Researcher: The target is a DUF2829 domain-containing protein from Alphaproteobacteria, possibly just one domain of it: MGMGRKGEDGDTASEDQTVVGPATFGLDFGDALRALKRGERVCRAGWNGKSMWLAKTPGSIVPATAASRTGALLAYVEAESVEEVRILPHIDMRAADGSLVIGWLASQTDMLAEDWMIVPADAA

The starting design is an 81-residue minibinder: SSFAGLTPDQRFYKQLAMAANASVERAIAEAKLNGGKLSEKNKRIARRAFNLMKSLAEQAGDEKGKEKLKEREKEVFRKYQ

Structure prediction before any mutation:
């Protein structure tokens, strides 16, 4: 039984569909986290029909004097008396209603799930 | 582009369907290298992928597409059991 072996069944035309690259479906949370760190979007297959996905936002340095007034950023600038604020990287969620949630909180169910998947990039 | 005219939700669902289909094709490719049999892991992956695709078809009101997916699922599991 040499599926895809040259000279045994001669089906190299469809080739031999060698699997290329790492799996992108049926992933555990560790793989999903690595994909996020690479700049990819991830979601769970069980979230189907809700258009929910995650992406990582890199860290940044925001000038205190240029920041729009927000609750936490303003409070920090006033309390710390700093000229810039370092904002750490975080994972954000496109929620089912189309809003963007800054700071997704993984449940244990999410962390132990094995139905994570990478959302493919748009076709070029 | 291939996404012209799609709403953001429709584009996302198309992307999910593409990823699910690719995972089925990967499972089939690995079965061909494993004596024509899906591993237990790949059976679970393929079942989950077919469930997602069928759910997306149902959500879109595509009953014919859903029935084609059911037929394809039966054939894949019959052929690579």
């Amino acid at each position: 039984m040499g599926m895809g072996r040259k000279g045994e069944d001669g089906d190299t035309a469809s080739e031999d569909q060698t699997v290329v690259g790492p799996a992108t479906f049926g992933l555990d949370f560790g793989d999903a986290l690595r994909a996020l760190k690479r700049g990819e979007r991830v979601c769970r297959a069980g979230w189907n029909g809700k258009s929910m996905w995650l992406a990582k936002t890199p860290g940044s340095i925001v000038p205190a004097t240029a920041a729009s007034r927000t609750g936490a950023l303003l409070a920090y600038v006033e309390a710390e008396s700093v000229e810039e604020v370092r904002i750490l990287p975080h994972i954000d969620m496109r929620a089912a209603d189309g809003s963007l949630v800054i700071g997704w909180l993984a449940s244990q169910t999410d962390m132990l799930a094995e139905d994570w998947m990478i959302v493919p990039a748009d076709a070029a | 582009s291939s996404f012209a005219g799609l709403t953001p939700d429709q584009r996302f669902y198309k992307q999910l369907a593409m990823a699910a289909n690719a995972s089925v094709e990967r499972a089939i490719a690995e079965a061909k290298l494993n004596g024509g049999k899906l591993s237990e892991k790949n059976k679970r992956i393929a079942r989950r992928a077919f469930n997602l695709m069928k759910s997306l078809a149902e959500q879109a009101g595509d009953e014919k597409g859903k029935e084609k997916l059911k037929e394809r699922e039966k054939e894949v599991f019959r052929k690579y059991q």

How does it sit?

Modeller: Every structure and outcome here is computed, not measured. Binder helix 1 runs from target S51 and W53, past M117 and F25, to the loop around G21. Helix 2 also meets target F25 and M117, along with N48, E114 and D115. Each step mutates the reference, the best design so far, and is compared with it.

Researcher: What does R26T do in helix 1?

Modeller: R26 lies against target V19 and A23 and hydrogen-bonds to the G21 backbone. The mutation ranks worse. Threonine finds no steady contact and the pose shifts, probably because it is too short to hold that loop.

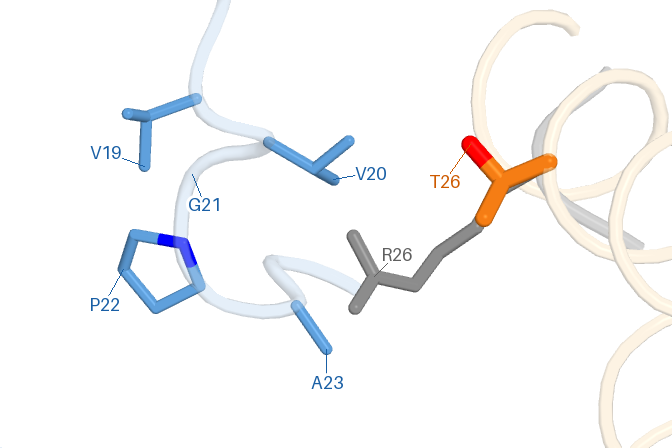
R26T near target V19 to A23, with the old side chain gray, the new one orange and target residues blue. Here and below, any dashes link polar atoms that lie close in one sampled model; the text follows the consensus of the predictions, so the two can differ.

Researcher: And Y13R?

Modeller: Y13, on helix 1, touches target G49 and S51. This ranks far better and becomes the reference. Arginine keeps only G49, but binder F12, E30 and L52 gain contacts with target G49, V20 and A45 respectively, while binder Q15 loses its bond to target D122. The benefit may lie in how the other residues settle.

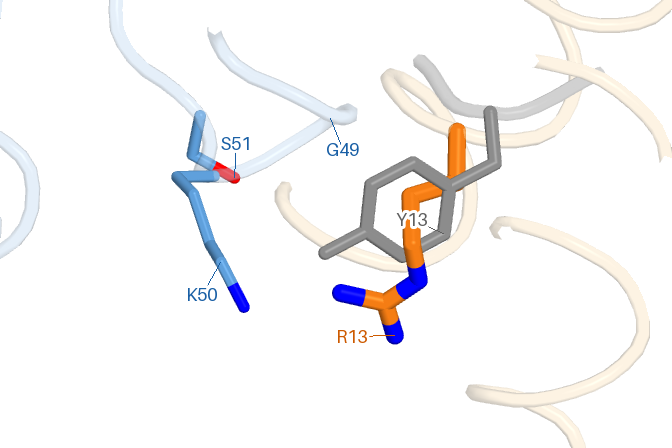
Y13R beside target G49, K50 and S51.

Researcher: What about D9Q+K32I, both on helix 1?

Modeller: D9 hydrogen-bonds to target S51 and forms a salt bridge with R94; K32 has no steady partner. The pair is predicted to weaken binding. Glutamine only grazes target S51, isoleucine grazes E15, and binder F12 and R13 lose contacts. Losing the charge pair is a plausible cause, though neither mutation is isolated.

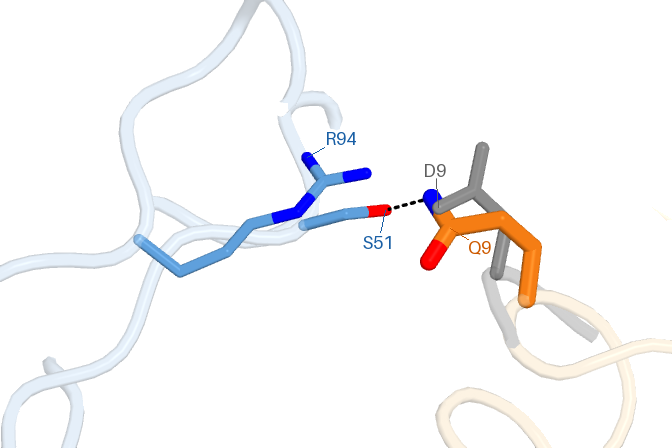
D9Q with target S51 and R94.

Researcher: How does R26V fare?

Modeller: In this reference, R26 rests on target V20, P22 and A23 and bonds to the G21 backbone. Valine is predicted to be damaging. It reaches only target V19. Like threonine, it apparently cannot replace arginine's long-reaching hydrogen bond.

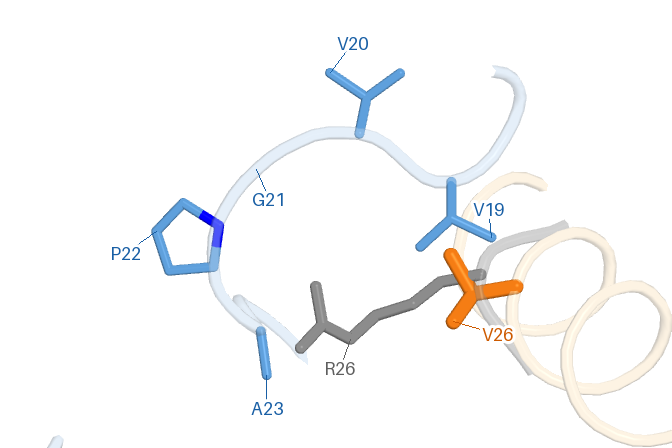
R26V beside target V19 to A23.

Researcher: And S1N+R48L?

Modeller: S1 is a loop residue without steady contacts; R48, on helix 2, touches target D115 and bonds to the E114 backbone. The pair is predicted to be tolerated, ranking about level, so the reference stays. Asparagine remains free, and leucine meets target F25 and D115. Binder R44 picks up backbone bonds to target G26 and E114, perhaps compensating.

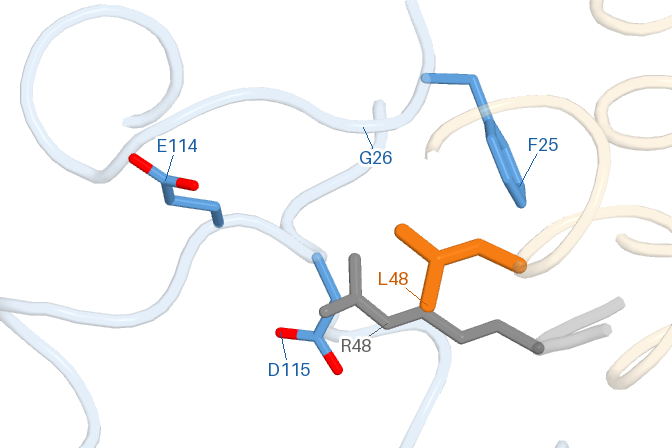
R48L among target F25, G26, E114 and D115.

Researcher: What happens with Q15Y+A19L?

Modeller: On helix 1, Q15 touches target V119 and P120 and hydrogen-bonds to R41 and the P120 backbone; A19 also touches that proline. The variant ranks far worse. Tyrosine meets target P120 and A123 without those bonds, leucine meets M117 and P120, and binder R11 loses its salt bridge to target D122. Lost polar bonds, added bulk or both could be responsible.

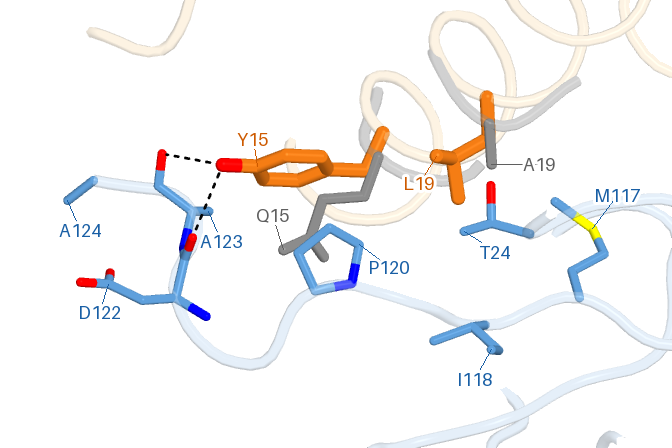
Q15Y+A19L near target M117, P120, D122 and A123.

Researcher: And K32E+Q59M?

Modeller: K32 holds nothing steadily, while Q59, on helix 2, hydrogen-bonds to the target N48 backbone. Weaker binding is predicted. Glutamate stays unpaired and methionine merely leans on N48, so the missing bond may matter. Binder R13, R26 and E30 also lose contacts.

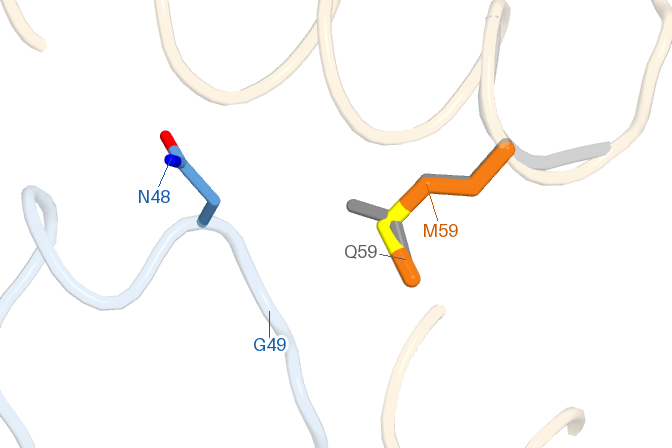
Q59M by target N48 and G49, with the old binder overlaid on the new pose.

Researcher: What of F12L+S23T, on helix 1?

Modeller: F12 nestles among target C43, G49, S51, W53 and V119; S23 touches target F25. Together they are predicted to be severely damaging. Leucine loses C43 and G49, and threonine keeps F25 while binder A20 loses it. A less filled pocket or crowding near F25 might explain this.

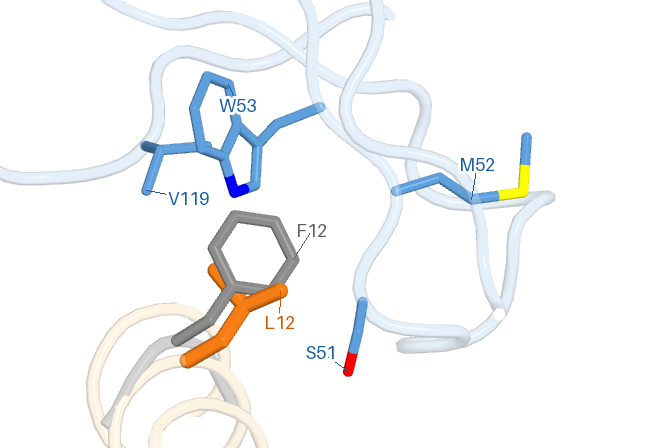
F12L near target S51, W53 and V119, with the old binder overlaid on the new pose.

Researcher: And L16M+Q59E?

Modeller: L16, on helix 1, contacts target C43 and M117; Q59 bonds to the target N48 backbone. This step ranks worse. Methionine trades C43 for G49, glutamate has no lasting contact, and binder L52 leaves target M117. Either mutation could account for the decline.

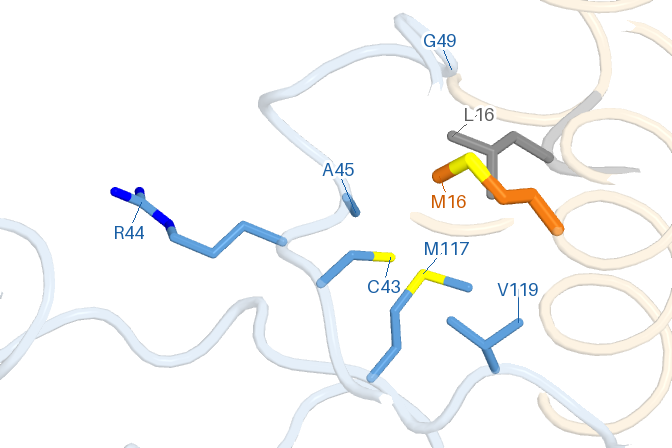
L16M among target C43, G49, M117 and V119.

Researcher: How about A20F+R48S?

Modeller: A20, on helix 1, sits against target F25, and R48 engages target E114 and D115. The pair is predicted to weaken binding greatly. No reliable pose emerges, so there are no contacts to interpret, though a ring may not fit where alanine sits.

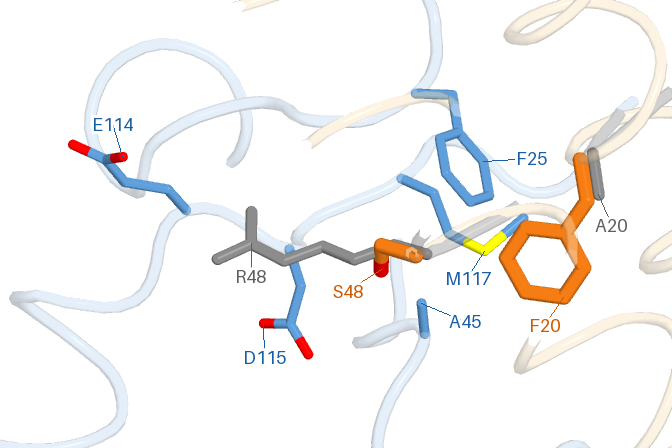
A20F+R48S overlaid on the earlier pose, near target F25, E114 and D115.

Researcher: And L52K, on helix 2?

Modeller: L52 lies among target F25, A45, N48 and M117. Lysine ranks far worse. The binder cannot be placed with confidence, plausibly because burying a charge in this largely nonpolar patch is costly.

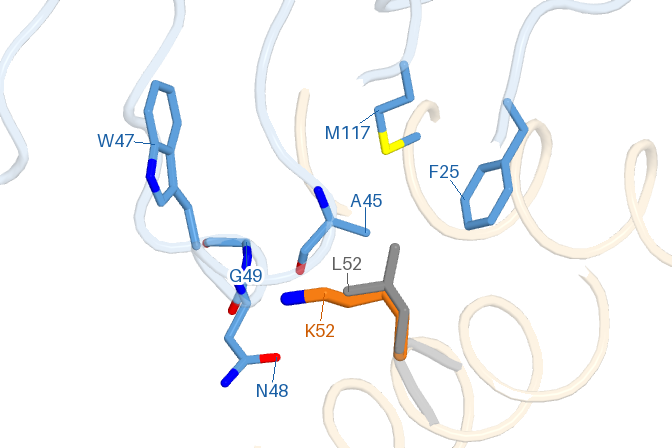
L52K overlaid on the earlier pose, among target F25, A45, N48 and M117.

Researcher: What does Q59E do alone?

Modeller: Q59 has its hydrogen bond to the target N48 backbone. The mutation is predicted to be damaging. Glutamate just brushes target K50. Unlike glutamine, it cannot donate a hydrogen bond to a backbone carbonyl, a likely shortcoming of methionine too.

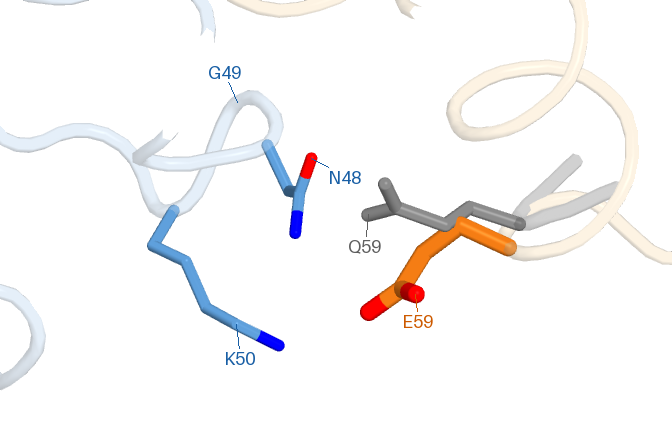
Q59E beside target N48, G49 and K50.

Researcher: And A19V?

Modeller: Binder A19 touches only target P120. Valine is predicted to be advantageous and joins Y13R in the reference. It reaches target T24, F25 and M117 as well as P120, apparently filling a nonpolar gap, although binder R13 and E30 lose contacts.

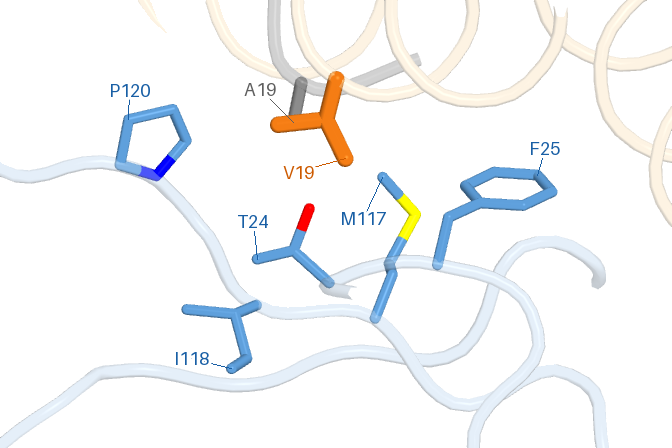
A19V among target T24, F25, M117 and P120.

Researcher: How does F12M compare?

Modeller: F12 still contacts target C43, G49, S51, W53 and V119. Methionine ranks worse. It gives up C43 and G49, suggesting that a flexible chain covers this pocket less well than the ring.

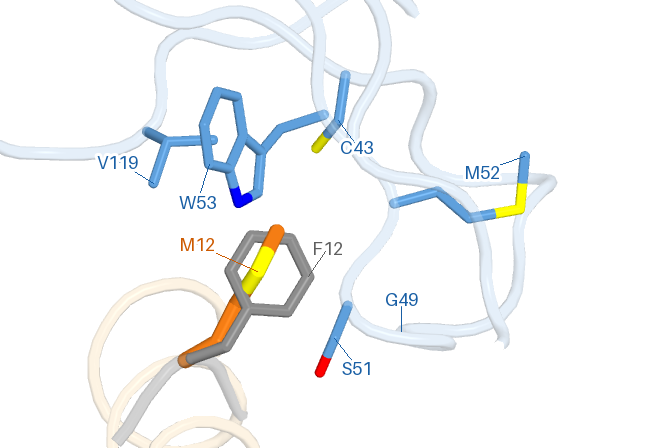
F12M with target C43, G49, S51, W53 and V119.

Researcher: And V19S+A49M?

Modeller: Binder V19 touches target T24, F25, M117 and P120; A49, on helix 2, faces the same F25. Much weaker binding is predicted. The pose is too uncertain to read, but serine may leave a nonpolar gap and methionine may crowd F25.

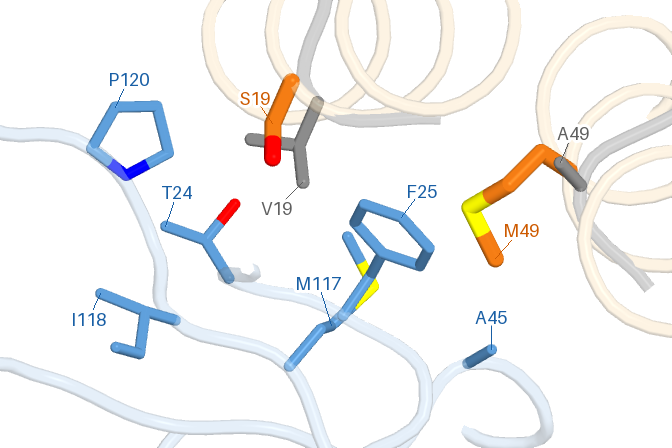
V19S+A49M near target T24, F25, M117 and P120.

Researcher: What about S23G+R48I?

Modeller: Both residues now touch target F25, and R48 also engages target D115 and the E114 backbone. The pair ranks better and is carried forward. Glycine scarcely meets F25, while isoleucine rests on F25 and D115. Binder R13 regains target G49, binder R44 gains a salt bridge to target E114, and binder L52 leaves F25. The fit around that ring may improve, but neither mutation can be credited alone.

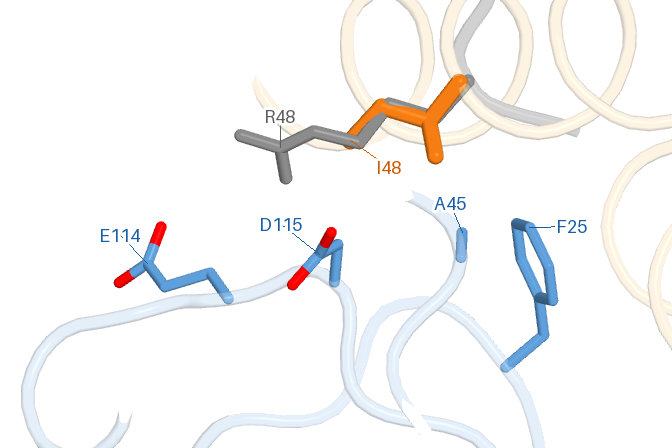
R48I among target F25, A45, E114 and D115.

Researcher: And F12L+I48L?

Modeller: Here F12 touches target G49, S51, W53 and V119, and I48 touches target F25 and D115. The ranking is essentially unchanged, so the reference stays. L12 keeps all but G49, and L48 keeps both partners; binder R13 and I45 lose contacts. The contacts don't explain why F12L is tolerated here but not alongside S23T.

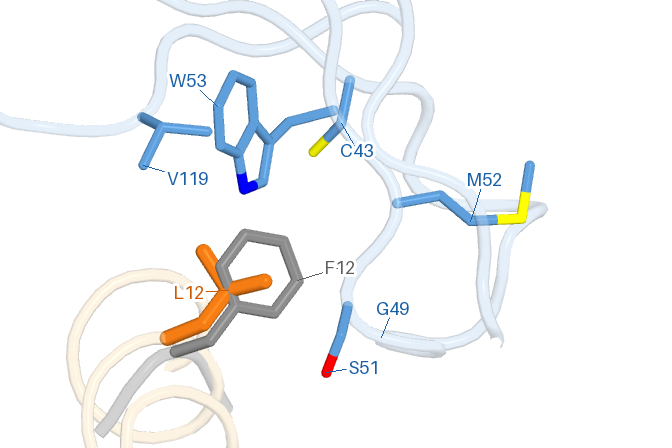
F12L with target C43, G49, S51, W53 and V119.

Researcher: Which design is best overall?

Modeller: Y13R+A19V+S23G+R48I, which ranks far better than the start and has a confidently predicted interface: SSFAGLTPDQRFRKQLAMVANAGVERAIAEAKLNGGKLSEKNKRIARIAFNLMKSLAEQAGDEKGKEKLKEREKEVFRKYQ

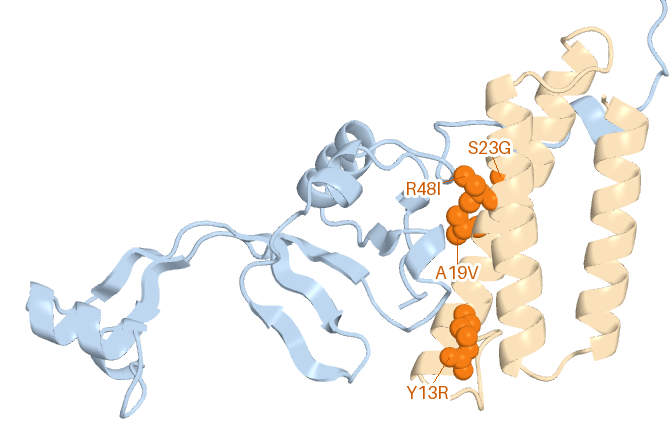
The final complex, with the target pale blue, the binder pale orange and side chains that differ from the start as orange spheres.

Researcher: So what does this target want from a binder?

Modeller: The predictions favor compact nonpolar side chains around target F25 and M117: valine at binder position 19, leucine at 16 and 52, and isoleucine or leucine at 48, with small residues at 20, 23 and 49. Binder position 12 suits phenylalanine against target W53, though leucine passes in one setting, and 13 strongly prefers arginine to tyrosine.

Around that core, they favor polar links from binder R26 and Q59 to the target G21 and N48 backbones, and probably from binder D9 to target R94 and binder Q15 to target P120. They disfavor shortening R26, lysine at 52, glutamate at 59 and methionine at 12. Bulk at 20 or 49 also looks risky, though that evidence comes only from paired mutations.